# Fitting a nanobody to a bacterial pseudouridine synthase

How does a binder hold a surface made largely of loops? This site on a bacterial pseudouridine synthase offers small residues, exposed backbone, a few hydrophobic side chains and some acidic ones. A partner must cover the nonpolar patches while replacing the hydrogen bonds that polar groups otherwise make with water.

Target sequence: MGYFQEKNKVRLNKWIASQGICSRREADRLIEAGKVTVNGEAVTSLGTKINPYKDKVGYTFDPESFRSAKTTVVLNKPDGFVVTASEEEGANIYSLTAGLPDDCRPVGRLDKDSSGIIILTNDTSLPAKIIGEGTHCEKEYFVKTTLTISDPALDKLRHGVKILDDTTLPARIRRESADSFYITLVEGKNRQIRRMCRKVGASVETLIRVRIGNVRIGNLQSGQWRQLTPEELSYFDGL

Starting nanobody: DVQLQASGGGSVQAGGSLRLSCVASQNIESIEVLGWYRQVPGSQRERVALIHKKTKIYAGSVEGRFTISRDNAKNSIYLQMNNLKPEDSAVYYCRADDKKPYWGQGTQVTVSS

Co-folded model of the target and the binder:
């Protein structure tokens, strides 16, 4: 009874969140409202702990309805805004996304000096589908270099170059102008495109992520965001 | 710490105008992000307008009607609100992002139909 049970106990709000139903904060609201049961009895104390191997957590609402209320958006990030709200100075993307649920988080990263689309979501099942190892989710970028980039240099980028002790995967590249091109990657090494360009003697002036899977920047204006469409969401379900 | 004092709210008929002001306790010239946000009871604050360097970013619902500006000499941020609609009714907060976000106390805007 005693010692083993106490070691296996977890906070009820944490356990509910681990089930993918809602955030810990929303779980607390549901507990206070008497909408959560443990072993058939309503629990309203926010500090409640449960043993997930013995206790049965129930709900007076349909948990699938909560999951279907998840929020997933795409933001067109301006350059100069940082993705994380950690201790970094200056502008961060949360200045642009106030009004979203407070548990919406970015999926992946964009450098401060890069712009373009980034997904934010409170659906905890989604990040692994977009940025997880082996997902092969395509990400397409527009690249403008400071000087002209040669066709042989683009060919080297297409075949792969050595960065960070590894060789980049083959990449699809379409030239746009003498100093610009589109590149599609299925990997995301740290500052990968900038490092690739440096290896072929080029310097990146502008870097814009224009597509993640079937989510395109389109006419989404700088600093604006929109919800993903059902078609866009279902694309990631098929990955 | 930056202290922000918002003013200029009030009641106005639909189609009318108001100008909100926000005075900072410190020089705002070095502050990278300044903005106006609004909150309706029961909802989270939402971004209305924001200045980052010389770039101005607006919520889609207010674009073309609202104008954000700053006057570094007066340590002030402004929100000119034209063609107001009942759905613009909210408490409006100014915000400054120094090392962390700082908020004004809010000023109520009420637009009657």
């Amino acid at each position: 009874m005693g010692y083993f049970q106490e070691k296996n106990k977890v906070r009820l709000n944490k356990w509910i969140a681990s089930q993918g139903i809602c955030s810990r904060r929303e779980a607390d609201r549901l507990i206070e409202a008497g909408k959560v049961t443990v072993n058939g009895e309503a629990v309203t104390s926010l500090g409640t702990k449960i043993n997930p191997y013995k206790d049965k957590v129930g709900y007076t609402f349909d948990p699938e309805s909560f999951r279907s209320a998840k929020t997933t958006v795409v933001l067109n990030k301006p350059d100069g805004f940082v993705v994380t709200a950690s201790e970094e100075e200056g502008a961060n993307i949360y200045s642009l996304t106030a009004g979203l649920p407070d548990d919406c988080r970015p999926v992946g990263r964009l450098d401060k000096d890069s712009s373009g689309i980034i997904i934010l979501t409170n659906d905890t099942s989604l990040p692994a589908k977009i940025i997880g190892e082996g997902t092969h989710c395509e990400k397409e970028y527009f690249v403008k270099t400071t000087l002209t980039i040669s066709d042989p240099a683009l060919d080297k980028l297409r075949h792969g170059v050595k960065i960070l002790d590894d060789t980049t995967l083959p990449a699809r590249i379409r030239r746009e102008s003498a100093d610009s091109f589109y590149i599609t990657l299925v990997e995301g090494k740290n500052r990968q495109i900038r490092r690739m360009c440096r290896k072929v003697g080029a310097s990146v002036e502008t870097l814009i992520r224009v597509r993640i899977g079937n989510v395109r920047i389109g006419n989404l204006q700088s600093g604006q965001w929109r919800q993903l469409t059902p078609e866009e969401l279902s694309y990631f379900d098929g990955l | 710490d930056v202290q922000l004092q918002a003013s200029g709210g009030g009641s106005v008929q639909a189609g009318g105008s108001l100008r909100l002001s926000c005075v900072a306790s410190q020089n705002i010239e070095s502050i990278e992000v300044l903005g106006w946000y609004r909150q309706v009871p029961g909802s989270q604050r939402e971004r209305v307008a924001l200045i980052h360097k010389k770039t101005k970013i607006y919520a889609g619902s207010v674009e073309g009607r609202f104008t954000i500006s700053r006057d570094n000499a007066k340590n002030s941020i402004y929100l000119q609100m034209n063609n107001l609609k009942p759905e613009d009714s909210a408490v409006y907060y100014c915000r400054a992002d120094d090392k962390k976000p700082y908020w004004g106390q809010g000023t109520q805007v009420t637009v009657s139909s």

Residues are numbered sequentially along each chain, not by an antibody scheme. Structures and binding outcomes alike are predictions from modeled interfaces, not measurements.

At the start, the binder's framework residues Tyr37, Arg45 and Arg47 hydrogen-bond to the target's backbone, CDR2 lies against Gly80, Phe81, Leu96 and Gly223, and CDR1 and CDR3 reach Ala91 and Ser95, respectively. Each trial edits the best binder so far, called the parent.

## p.Glu32Asp

With p.Glu32Asp, the predicted complex seems far more loosely bound. Glu32, in CDR1, only grazes the target's Ala91, and the variant has no reliable pose. Aspartate keeps the charge on a shorter chain, so reach may matter, but so faint a contact hardly explains the loss.

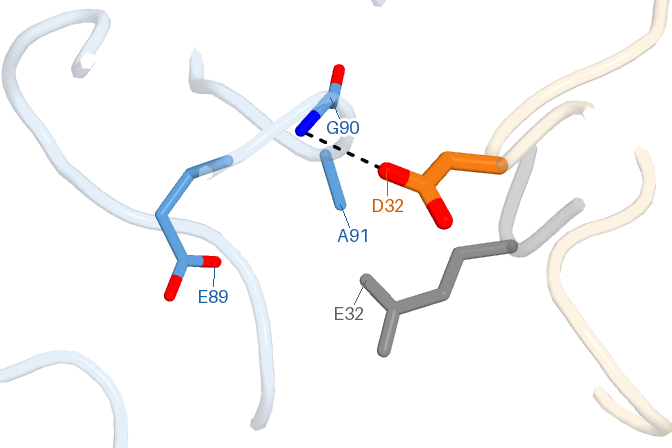
The p.Glu32Asp edit near target Glu89, Gly90 and Ala91, with the old side chain gray, the new one orange and target residues blue. Each close-up shows one of several predicted models, with close polar atoms joined by dashes; some don't hold up in repeat predictions, and the text doesn't count them.

## p.Arg95Ser

In terms of predicted binding, p.Arg95Ser presumably makes the binder far inferior to the parent. The binder's Arg95, in CDR3, brushes the target's Ser95. With its length and positive charge gone, no dependable complex emerges.

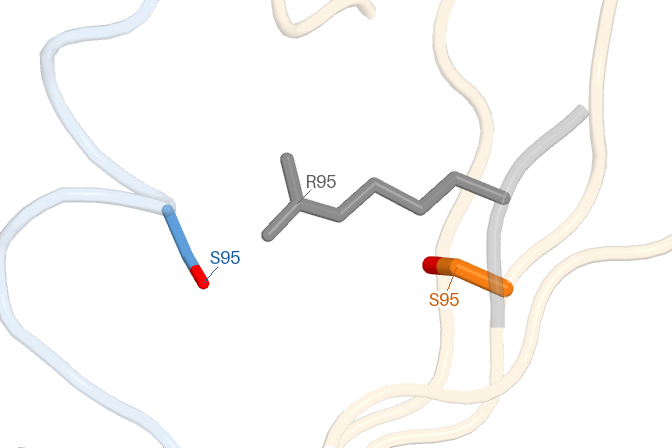
The p.Arg95Ser edit beside target Ser95.

## p.Leu50Ser

The p.Leu50Ser edit is expected to lower affinity sharply. Leu50, in CDR2, rests against the target's Leu96, a pairing that shields both from water. Small, polar serine probably leaves that surface uncovered, and the variant finds no convincing placement.

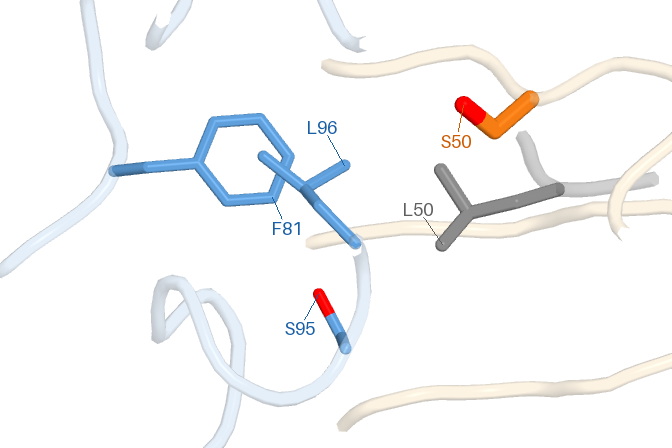
The p.Leu50Ser edit with target Phe81, Ser95 and Leu96.

## p.Glu32Arg

The p.Glu32Arg variant probably binds much worse, by prediction. Glutamate's light touch on target Ala91 gives way to an uncertain pose. A positive charge might seem suited to the target's nearby Glu88 and Glu89, yet neither reversing the charge nor shortening the chain is tolerated here.

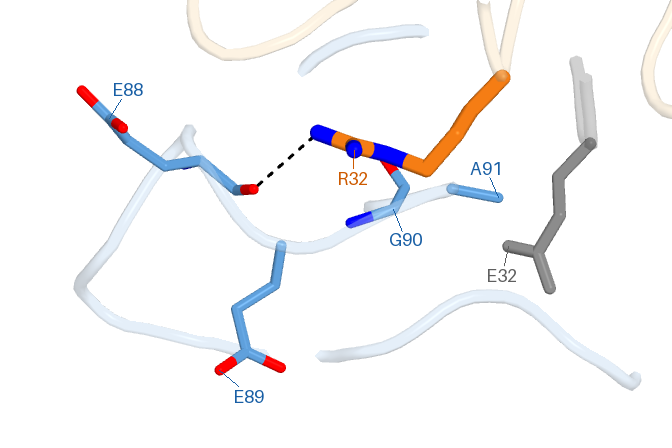
The p.Glu32Arg edit near target Glu88, Glu89, Gly90 and Ala91.

## p.Arg95Tyr

For the p.Arg95Tyr variant, predicted binding deteriorates greatly. Tyrosine offers bulk and a hydroxyl where arginine skims the target's Ser95, but the complex cannot be modeled with confidence. Size alone apparently does not replace a flexible, charged side chain.

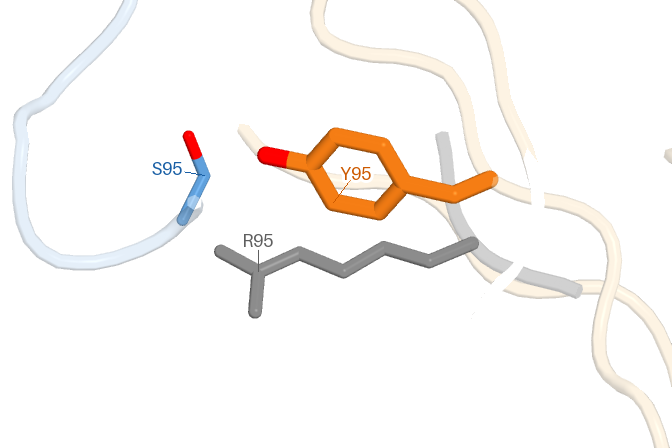
The p.Arg95Tyr edit beside target Ser95.

## p.Lys99Gln

With p.Lys99Gln, the modeled complex seems much more loosely bound. Lys99, in CDR3, makes marginal contact with the target's Glu89, while neutral glutamine yields no trustworthy pose. Attraction between opposite charges may help even without close packing.

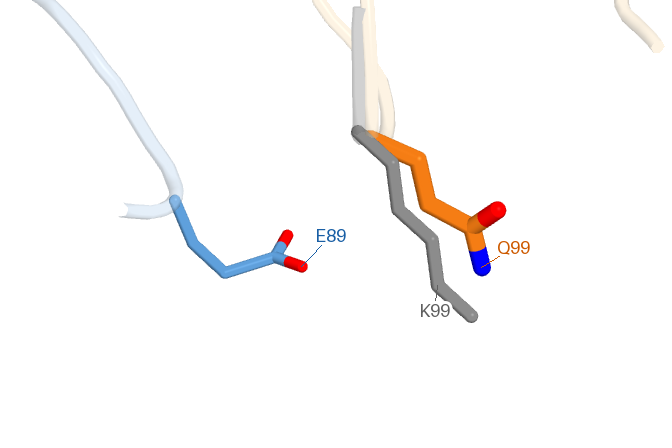
The p.Lys99Gln variant laid onto the parent's pose, near target Glu89.

## p.Arg95Gly

For target binding, p.Arg95Gly is predicted to leave the binder far below the parent. The side chain that brushes target Ser95 disappears, and the pose becomes uncertain. Since serine and tyrosine fare similarly, arginine may supply charge or structural support that its slight contact does not reveal.

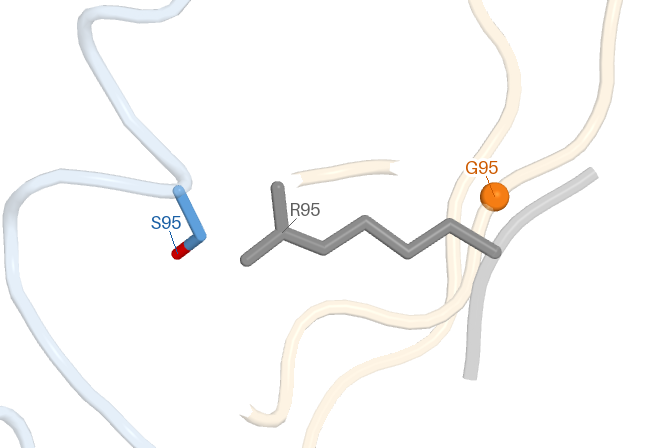
The p.Arg95Gly edit beside target Ser95.

## p.His52Val

The p.His52Val edit is expected to reduce affinity severely. His52, in CDR2, lies against the target's Gly80 and Phe81. A flat ring suits glycine's exposed backbone and an aromatic neighbor; short, branched valine probably cannot cover the same surface, and no clear binding geometry results.

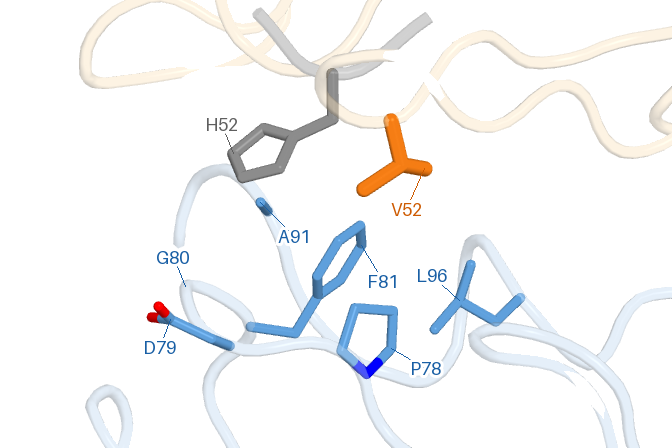
The p.His52Val edit with target residues including Gly80, Phe81 and Ala91.

## p.Ile57Trp

The p.Ile57Trp variant is predicted to bind much worse. Ile57, in CDR2, sits against the target's Gly223, whereas tryptophan gives no settled pose. Its fused rings may be too large for the available space.

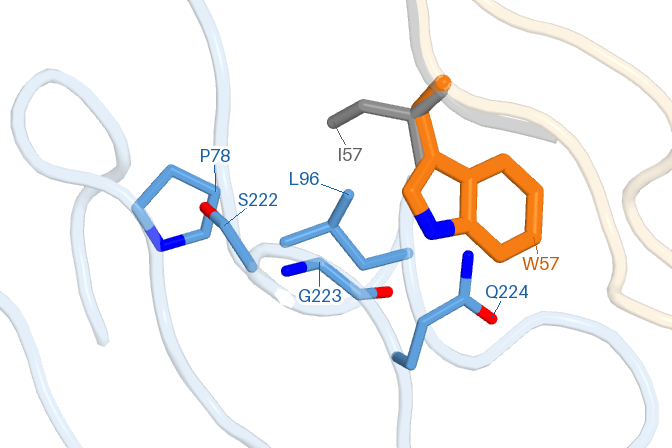
The p.Ile57Trp variant laid onto the parent's pose, near target Pro78, Leu96 and Gly223.

## p.Lys99Gly

For the p.Lys99Gly variant, computed binding probably deteriorates steeply. Lysine's glancing contact with target Glu89 is removed, and no credible pose remains. Glycine could loosen CDR3, but the loss it shares with glutamine is positive charge beside an acidic loop. The starting nanobody is still the parent.

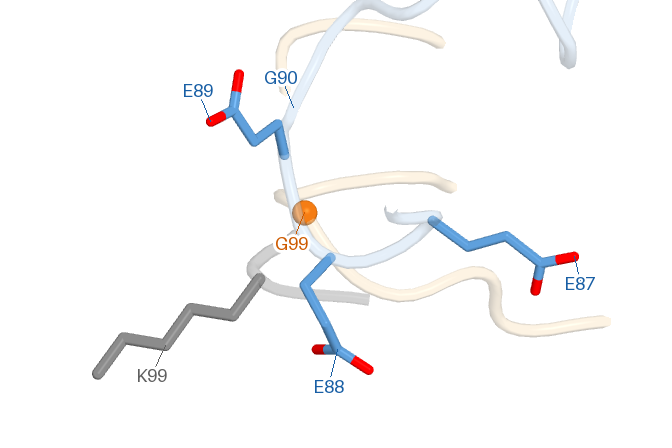
The p.Lys99Gly edit near target Glu87, Glu88, Glu89 and Gly90.

## p.Ile57His

With p.Ile57His, the predicted complex seems more tightly bound. Where isoleucine meets target Gly223, histidine nestles against Pro78, Phe81 and Leu96. A compact ring plausibly fits this nonpolar patch where tryptophan cannot.

Elsewhere, the binder's Arg47 gains packing against target Leu96, His52 reaches target Ala91, and Glu63 hydrogen-bonds to target Gln224, so the benefit may be spread across the interface. This variant becomes the parent.

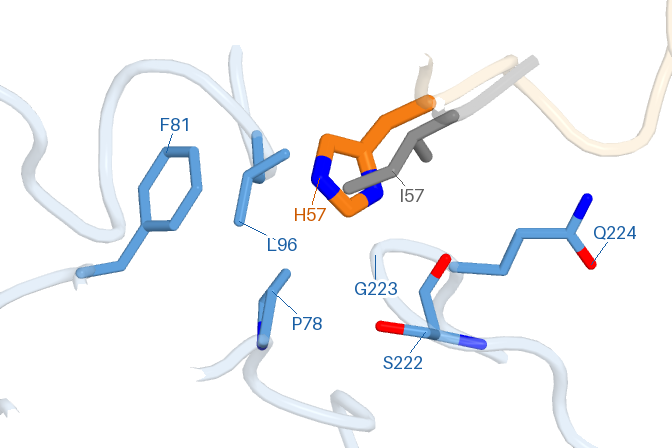
The p.Ile57His edit with target residues including Pro78, Phe81, Leu96 and Gly223.

## p.Asp97Thr

In predicted binding, p.Asp97Thr presumably makes the binder far inferior to the new parent. Asp97, in CDR3, now only skims the target's Gly90, and threonine packs against it more fully. However, the backbone hydrogen bond between binder Tyr58 and target Gln224 is lost. A closer local contact may thus come at the cost of the fit elsewhere.

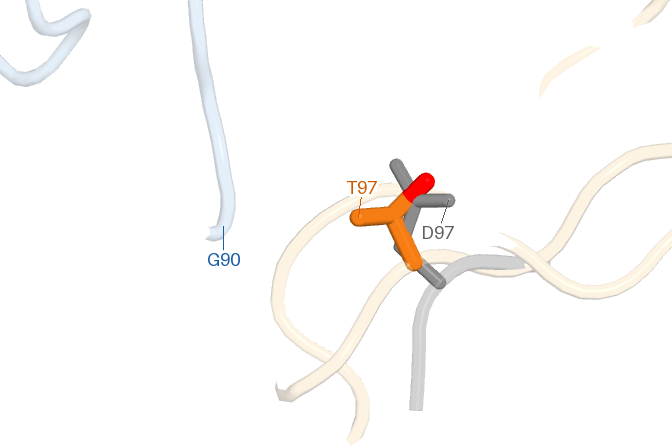
The p.Asp97Thr edit beside target Gly90.

## p.Val33Leu

The p.Val33Leu edit is expected to raise affinity. In CDR1, valine rests on the target's Ala91, while the longer leucine lies against Gly90. The binder's Arg95 also gains a hydrogen bond to the target's Ser95. The extra nonpolar reach may seat this loop more snugly. The edit is carried forward alongside His57.

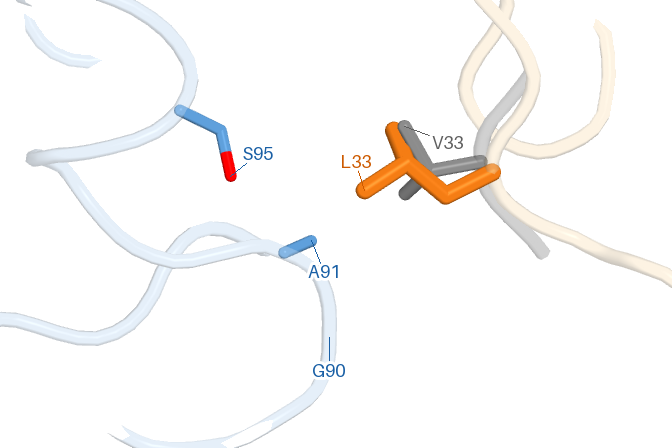
The p.Val33Leu edit with target Gly90, Ala91 and Ser95.

## p.Leu50Trp

The p.Leu50Trp variant probably binds far worse in the prediction. The parent's Leu50 fits against target Phe81, Ser95 and Leu96, but tryptophan leaves the pose unresolved. Taken with the earlier serine result, this suggests a space that needs nonpolar filling yet has little room to spare.

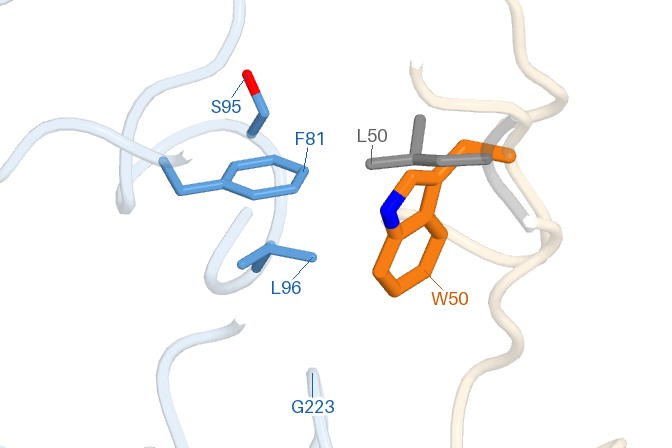
The p.Leu50Trp variant laid onto the parent's pose, with target Phe81, Ser95, Leu96 and Gly223.

## p.Asp98Gln

For the p.Asp98Gln variant, predicted binding probably deteriorates. Neither aspartate nor glutamine at this CDR3 position keeps a steady contact with the target, so the contacts do not explain the decline. The parent is retained.

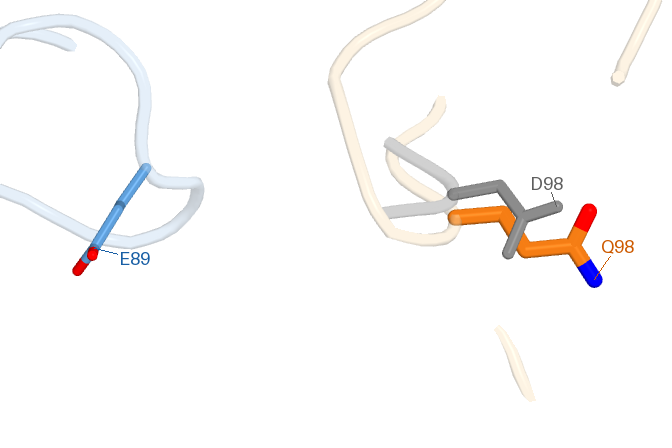
The p.Asp98Gln edit near target Glu89.

## The resulting design

The best design is p.Val33Leu/p.Ile57His, predicted to bind far better than the starting nanobody through a confidently modeled interface.

Final nanobody: DVQLQASGGGSVQAGGSLRLSCVASQNIESIELLGWYRQVPGSQRERVALIHKKTKHYAGSVEGRFTISRDNAKNSIYLQMNNLKPEDSAVYYCRADDKKPYWGQGTQVTVSS

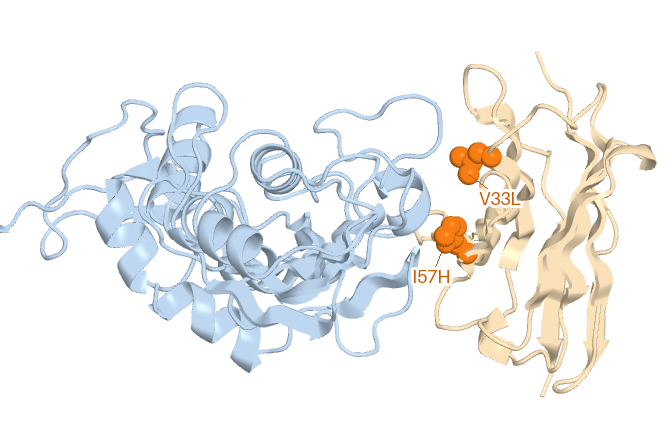
The whole final complex, with the target pale blue, the binder pale orange and the side chains of Leu33 and His57 as orange spheres.

## What this target asks of a binder

The predictions favor closely sized side chains over the target's Pro78, Phe81 and Leu96: a medium aliphatic residue at binder position 50 and compact histidine rings at 52 and 57. At position 33, leucine is preferred to valine and covers target Gly90.

Hydrogen bonds complete the modeled interface. The binder's Tyr37, Arg45 and Arg47 engage the backbone of target Ser95, Gly99 and Leu96, respectively, with Arg47 also reaching Gly223. Binder Tyr58 and Glu63 hold target Gln224, and Gln44 meets target Asp102, although none of these positions is tested by an edit. In CDR3, Arg95 bonds to target Ser95, Asp97 to the backbone of Gly90, and the backbone of Lys100 to Glu89.

The predictions disfavor tryptophan at binder positions 50 and 57, serine at 50 and valine at 52. They also favor keeping the charged Glu32, Arg95, Asp97, Asp98 and Lys99: a residue that makes little visible contact with this target is not necessarily free to change.